# Substitutions in a nanobody against ribosomal RNA large subunit methyltransferase H

Target, from Bacteroidota: MKIVFLVIGKTSERFISDGMSIFESRLRHYGKYETLVVSDVKGGAKMSSDALKIEEGRAFKKYLLPGDRLILLDEKGKQYSSRDFAGQVQKWMNSGPKRLVFVVGGAFGFSAEMHGIAEGKLSLSSMTTSHQLVRVLFLEQLYRAFTILNNEPYHND

Starting nanobody (VHH): EVQLVESGGGVVQPGGSLRLSCAASGFTLSDRLSYWYRQAAGIERELIASIDLDGDGYYVDSVKGRFTISRDNSENTMYLQMNSLRAEDTGLYYCAARPPGGVGDAKYYWGQGTLVTVSS

The site joined two parts of the target: the Leu64 to Asp68 loop, and a stretch running from helical Ala112 to Lys121 on the following strand. Numbering is sequential along each chain and follows no antibody scheme.

In the binder's CDR1, Leu33 lay against target Ile117 and Ala118, and Tyr35 hydrogen-bonded to the backbone of target Gly116. In CDR2, Asp52, Asp54 and Asp56 formed salt bridges with target Lys121. In CDR3, Arg98 hydrogen-bonded to the backbone of target Ile117, and Val103 paired its backbone with that of target Gly67 and Asp68.

All structures and effects were computed, and none was measured experimentally. Each mutant was built on and compared with the best design so far, called the working design. Substitutions always refer to the binder.

## Leu33Lys

When introduced into the binder, Leu33Lys was predicted to impair binding severely. The leucine had covered target Ile117 and Ala118, whereas the mutant could not be placed reliably on the target. A charged side chain probably suited this nonpolar patch poorly.

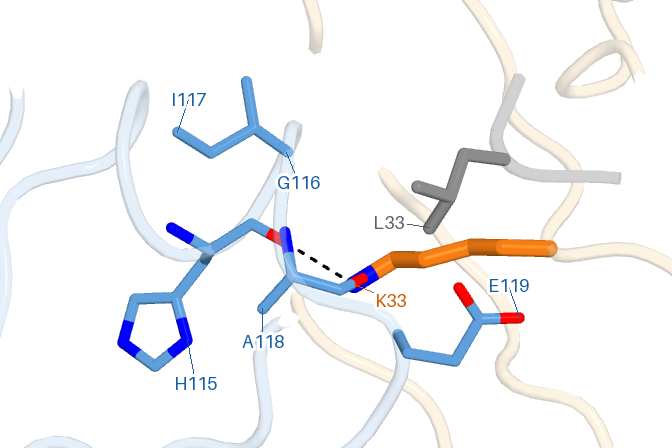
Leu33Lys near target Ile117 and Ala118, with the old side chain gray, the new one orange and target residues blue. The close-ups each come from a single predicted structure, whose polar contacts are dashed; a bond that most other predictions lack is treated as absent in the text.

## Leu33Pro and Gly104Pro

With Leu33Pro and Gly104Pro in the binder, predicted affinity fell steeply. Leu33 had rested on target Ile117 and Ala118, while Gly104 in CDR3 only grazed target Pro66. No dependable complex emerged. Proline restricts the backbone, so either substitution could have distorted its loop.

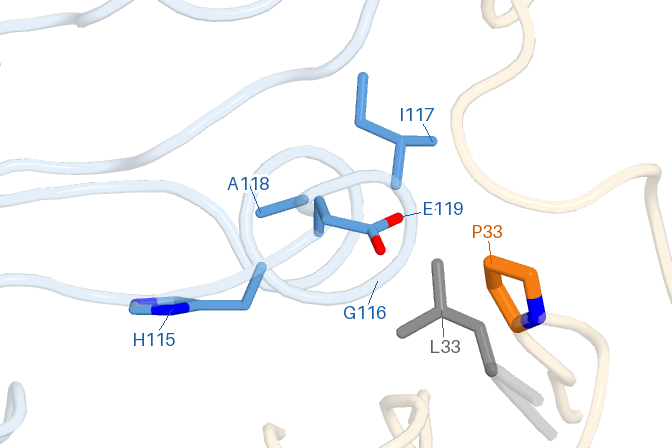
Leu33Pro beside target residues His115 to Glu119.

## Gly101His

The Gly101His mutant was modelled as associating far less readily than the working design. This CDR3 glycine had scarcely met target Gly67, and the mutant's position was uncertain, so contacts did not explain the loss. The loop may have needed glycine's small size or flexibility.

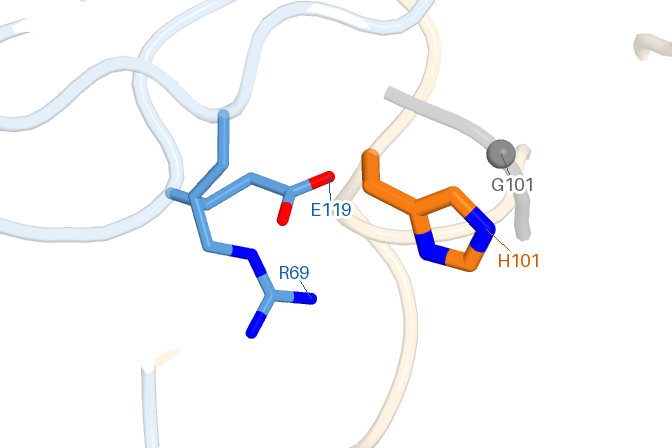
Gly101His laid onto the earlier design's pose, near target Arg69 and Glu119.

## Tyr58Asp and Val103Leu

The Tyr58Asp and Val103Leu mutant probably bound much less strongly, according to the prediction. Tyr58 in CDR2 had leaned on target Ala112 and His115 and hydrogen-bonded to target Lys121, while Val103 had touched target Leu64 and Asp68. The new contacts were unresolved. Trading an aromatic ring for another acid in CDR2 may have been costly, but neither substitution was isolated.

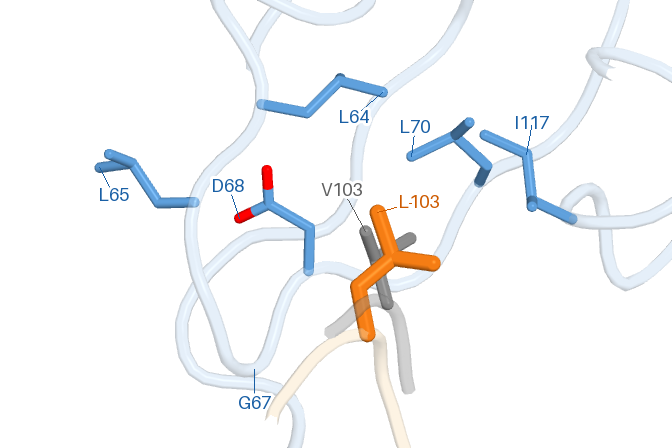
Val103Leu among target Leu64, Asp68 and Ile117.

## Tyr58His and Gly101Ser

Given Tyr58His and Gly101Ser, binding was expected to be greatly diminished. The mutant found no convincing placement. Histidine may not have matched tyrosine's coverage of target Ala112 and His115, or serine may have constrained CDR3 near target Gly67.

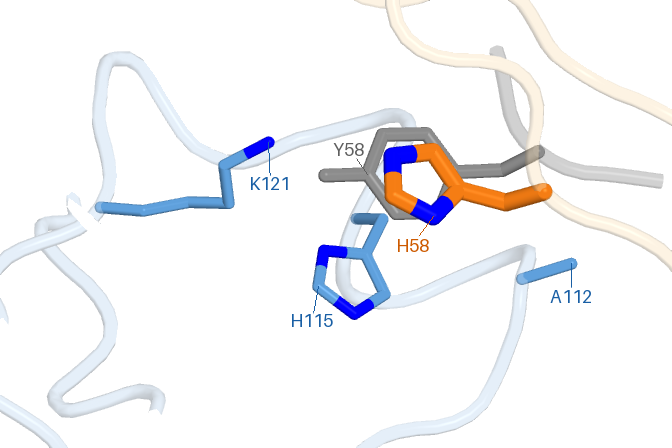
Tyr58His with target Ala112, His115 and Lys121.

## Tyr59Arg and Val103Phe

Relative to the working design, Tyr59Arg and Val103Phe made the predicted interaction stronger. Position 59 in CDR2 only brushed target Ala112, before and after. Phe103 kept valine's backbone hydrogen bonds and its contacts with target Leu64 and Asp68, and also reached target Lys61 and Ile117. Binder Asp105 gained a hydrogen bond to the backbone of target Gly67.

The larger ring appeared to fill a nonpolar space between the target's loop and helices, although this pair alone could not assign the credit. Both substitutions were carried into the working design.

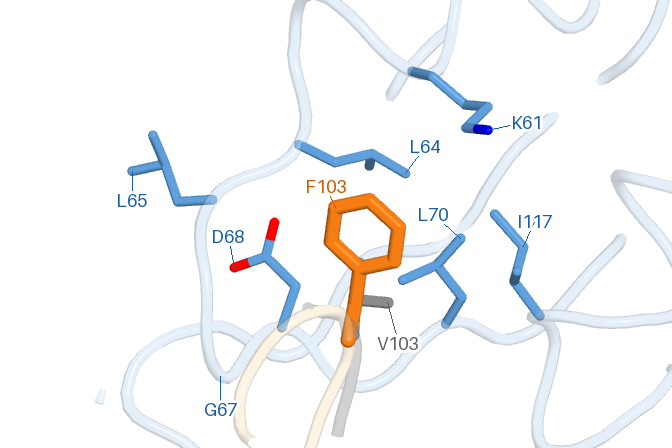
Val103Phe among target Lys61, Leu64, Asp68 and Ile117.

## Gly101Phe

When introduced into the new working design, Gly101Phe sharply impaired modelled binding. Glycine had been marginally in contact with target Arg69 and Glu119. Phenylalanine settled against that arginine, and binder Asp105 gained contact with target Pro66. These added contacts did not account for the decline, which again suggested that the loop's shape relied on glycine.

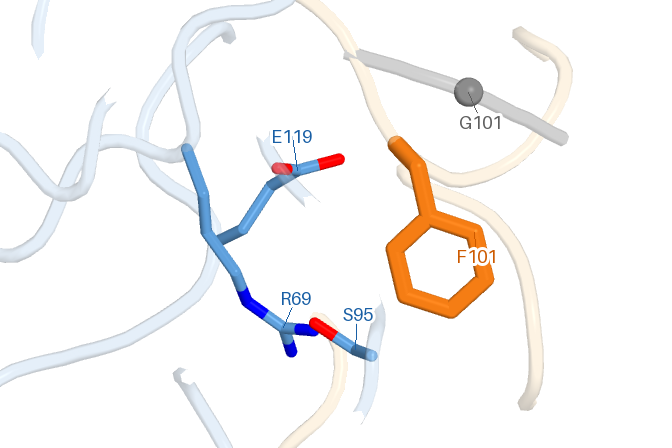
Gly101Phe near target Arg69, Ser95 and Glu119.

## Leu53Arg and Gly102Asn

Putting Leu53Arg and Gly102Asn into the binder greatly lowered computed affinity. Leu53 in CDR2 had skimmed target Glu119, and Gly102 in CDR3 had lightly touched target Gly67, Asp68, Arg69 and Glu119. With no trustworthy complex, there was no evidence that the new arginine paired with the nearby glutamate.

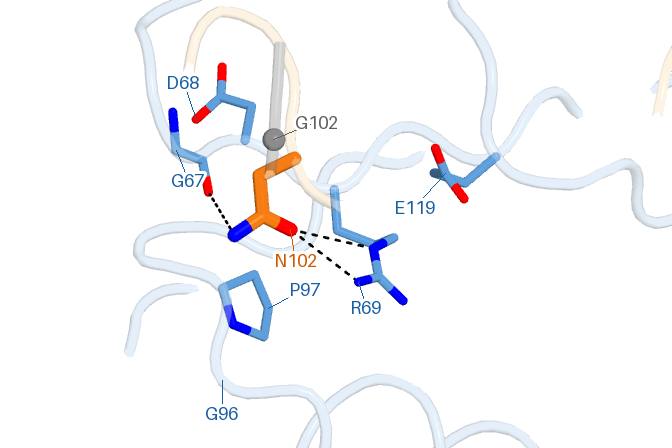
Gly102Asn near target Gly67, Asp68, Arg69 and Glu119.

## Leu53Asn and Gly102Met

The mutant carrying Leu53Asn and Gly102Met was predicted to associate much less readily. The same light contacts were at stake, and their replacements could not be determined. Both pairs tried here made position 53 polar and gave position 102 a side chain, so lost nonpolar surface or a crowded CDR3 could explain either result.

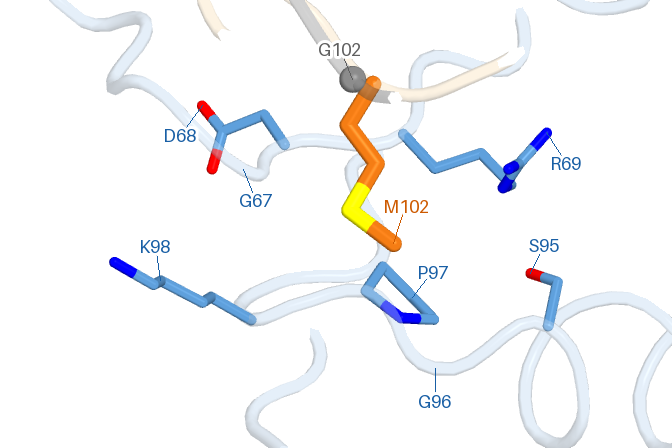
Gly102Met near target Gly67 to Arg69 and Ser95 to Lys98.

## Tyr58Thr and Phe103Met

The Tyr58Thr and Phe103Met mutant was computed to bind far less strongly, and its orientation was unsettled. One lost ring had covered target Ala112 and His115, and the other had spanned target Leu64 and Ile117. Short threonine and flexible methionine may have replaced those broad surfaces poorly, though their separate effects were unknown.

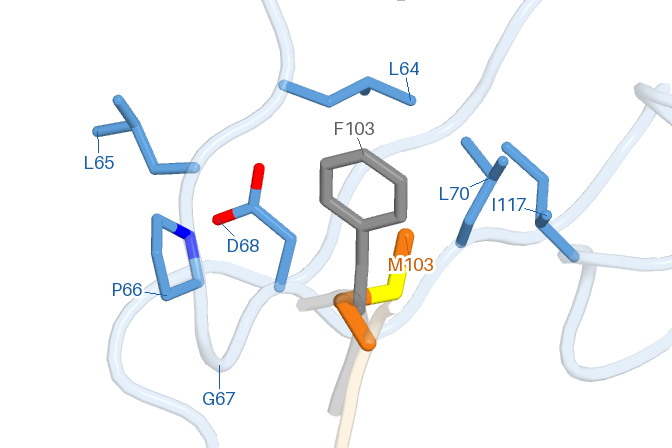
Phe103Met among target Leu64, Asp68 and Ile117.

## Arg59Phe and Asp105Met

Given Arg59Phe and Asp105Met, much weaker binding was expected. Arg59 had made little contact with target Ala112, while Asp105 had hydrogen-bonded to the backbone of target Gly67. No reliable arrangement was found. Both substitutions exchanged charge for hydrophobic bulk, but the contacts did not establish which mattered.

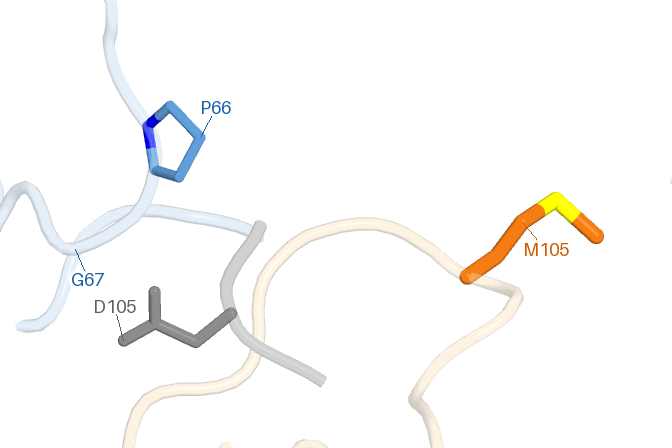
Asp105Met laid onto the earlier design's pose, beside target Pro66 and Gly67.

## Phe103Val

Relative to the working design, the reversion Phe103Val made the modelled interaction weaker. Valine kept the backbone pairing and still met target Leu64 and Asp68, but no longer reached target Lys61 or Ile117. Binder Arg98 lost its hydrogen bond to target Ile117 and a salt bridge with target Glu119, and binder Asp105 lost its bond to target Gly67.

Because Arg59 stayed in place, this mutant isolated a benefit of Phe103, whose ring perhaps also steadied the rest of CDR3. Phenylalanine was retained.

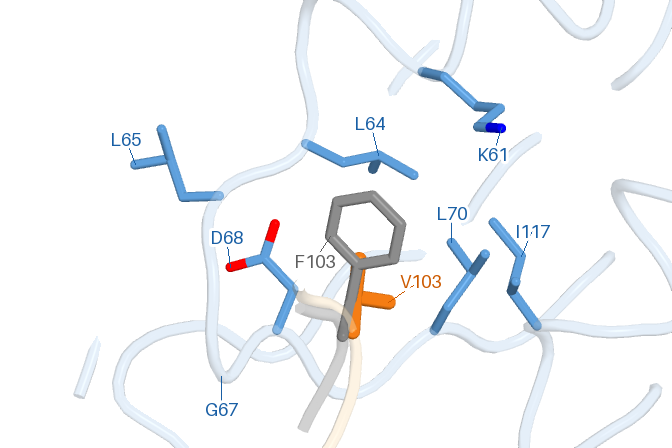
Phe103Val among target Lys61, Leu64, Asp68 and Ile117.

## Pro99Leu

When introduced into CDR3, Pro99Leu was predicted to impair binding heavily. Pro99 had no persistent contact with the target, and the mutant gave no credible complex, so contacts offered no explanation. The rigid proline may have held the loop in shape.

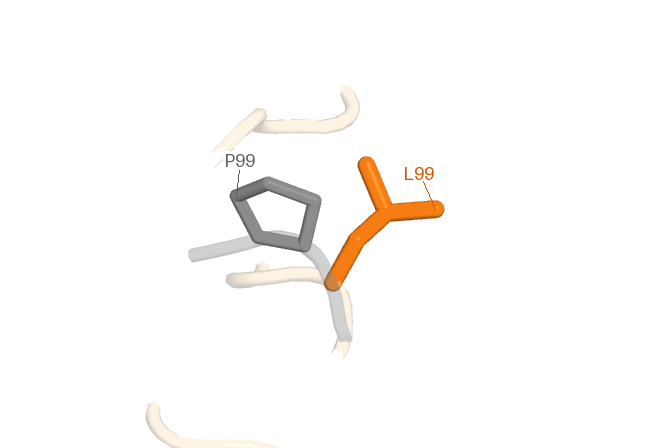
Pro99Leu, with no target residue close enough to be drawn.

## Tyr35Gln and Tyr58Asn

With Tyr35Gln and Tyr58Asn in the binder, predicted affinity fell. Gln35 preserved the hydrogen bond to target Gly116 but not the ring's close fit against it. Asn58 still met target His115 but lost target Ala112 and the bond to target Lys121.

Elsewhere, binder Asp52 exchanged its salt bridge for contact with target Gly120, binder Asp61 left target Asp50, and binder Asp105 lost its bond to target Gly67. Binder Leu53 gained packing and a backbone hydrogen bond with target Glu119. These gains apparently could not offset the losses that came with replacing both rings by amides.

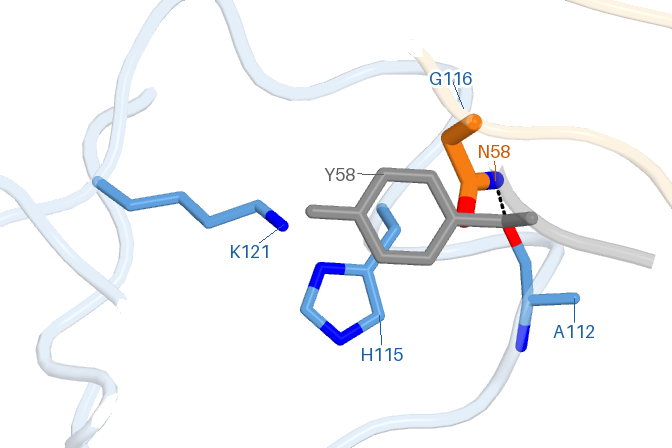
Tyr58Asn with target Ala112, His115, Gly116 and Lys121.

## Ser50Thr

The Ser50Thr mutant was modelled as associating more readily than the working design. This CDR2 serine had only just reached target Ala112 and Gly116, whereas threonine fitted against both and against target His115. Its extra methyl group probably filled room left beside the helix's small alanine and glycine.

Binder Leu53 also closed onto target Glu119, and binder Phe103 onto target Leu65. The gain came despite losing the links from binder Tyr58, Arg98 and Asp105 to target Lys121, Glu119 and Gly67, respectively. Ser50Thr was carried forward.

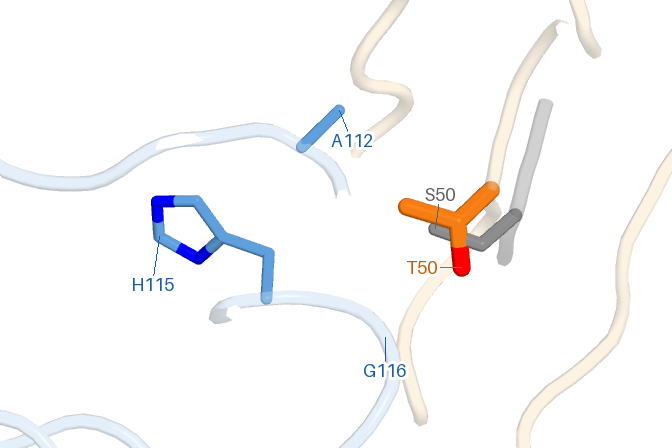
Ser50Thr beside target Ala112, His115 and Gly116.

## Asp56Thr and Phe103His

The Asp56Thr and Phe103His mutant probably bound far less strongly, as modelled, and could not be positioned with any certainty. Threonine lacked the charge that had paired with target Lys121, and histidine offered a smaller, more polar ring to target Leu64, Leu65 and Ile117. Either change could have caused the loss.

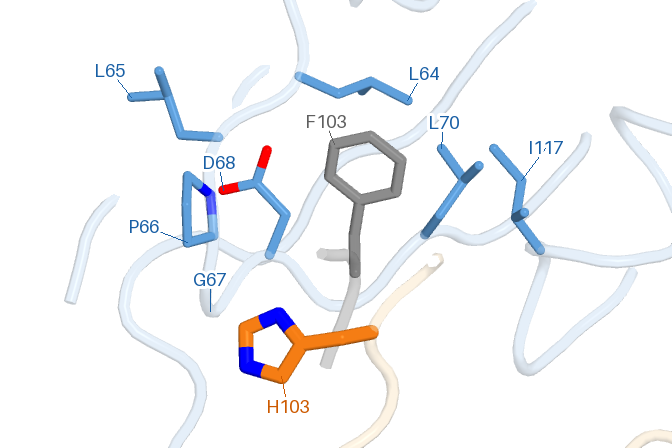
Phe103His among target Leu64, Leu65, Asp68 and Ile117.

## The resulting design

The best design carried Ser50Thr, Tyr59Arg and Val103Phe. It was predicted to bind far better than the starting nanobody, with a confidently modelled interface.

Final sequence: EVQLVESGGGVVQPGGSLRLSCAASGFTLSDRLSYWYRQAAGIERELIATIDLDGDGYRVDSVKGRFTISRDNSENTMYLQMNSLRAEDTGLYYCAARPPGGFGDAKYYWGQGTLVTVSS

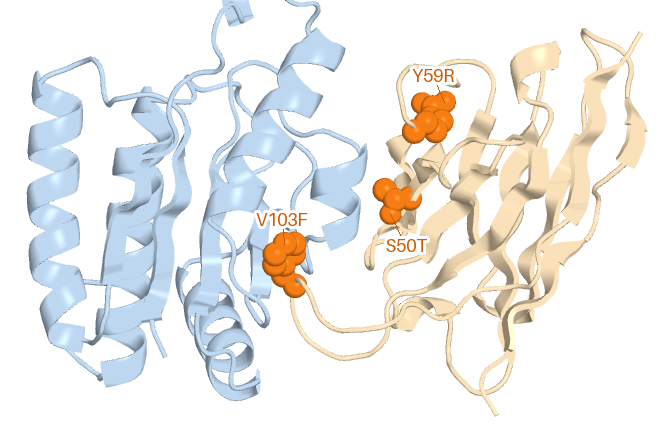
The whole final complex, with the target pale blue, the binder pale orange and side chains that differ from the start as orange spheres.

## What this target wants from a binder

The predictions favored close, mostly nonpolar packing. Binder position 103 did best with phenylalanine, reaching target Lys61, Leu64, Leu65 and Ile117 while its backbone paired with target Gly67 and Asp68. Along the target stretch from Ala112 to Ala118, the favored binder residues were hydrophobic Leu33, compact branched Thr50, and aromatic Tyr35 and Tyr58. The binder's acidic Asp52, Asp54 and Asp56 surrounded target Lys121, and its Arg98 held the backbone of target Ile117. None of these tyrosines or charged residues was tested alone, and Arg59 had no demonstrated benefit of its own.

The predictions disfavored lysine at binder position 33, bulky residues at 101 and leucine in place of Pro99. Paired substitutions also argued, less directly, against replacing Tyr58, Gly102 or Gly104. Overall, they favored keeping the CDR3 residues likely to shape the loop and enlarging side chains where the target left room.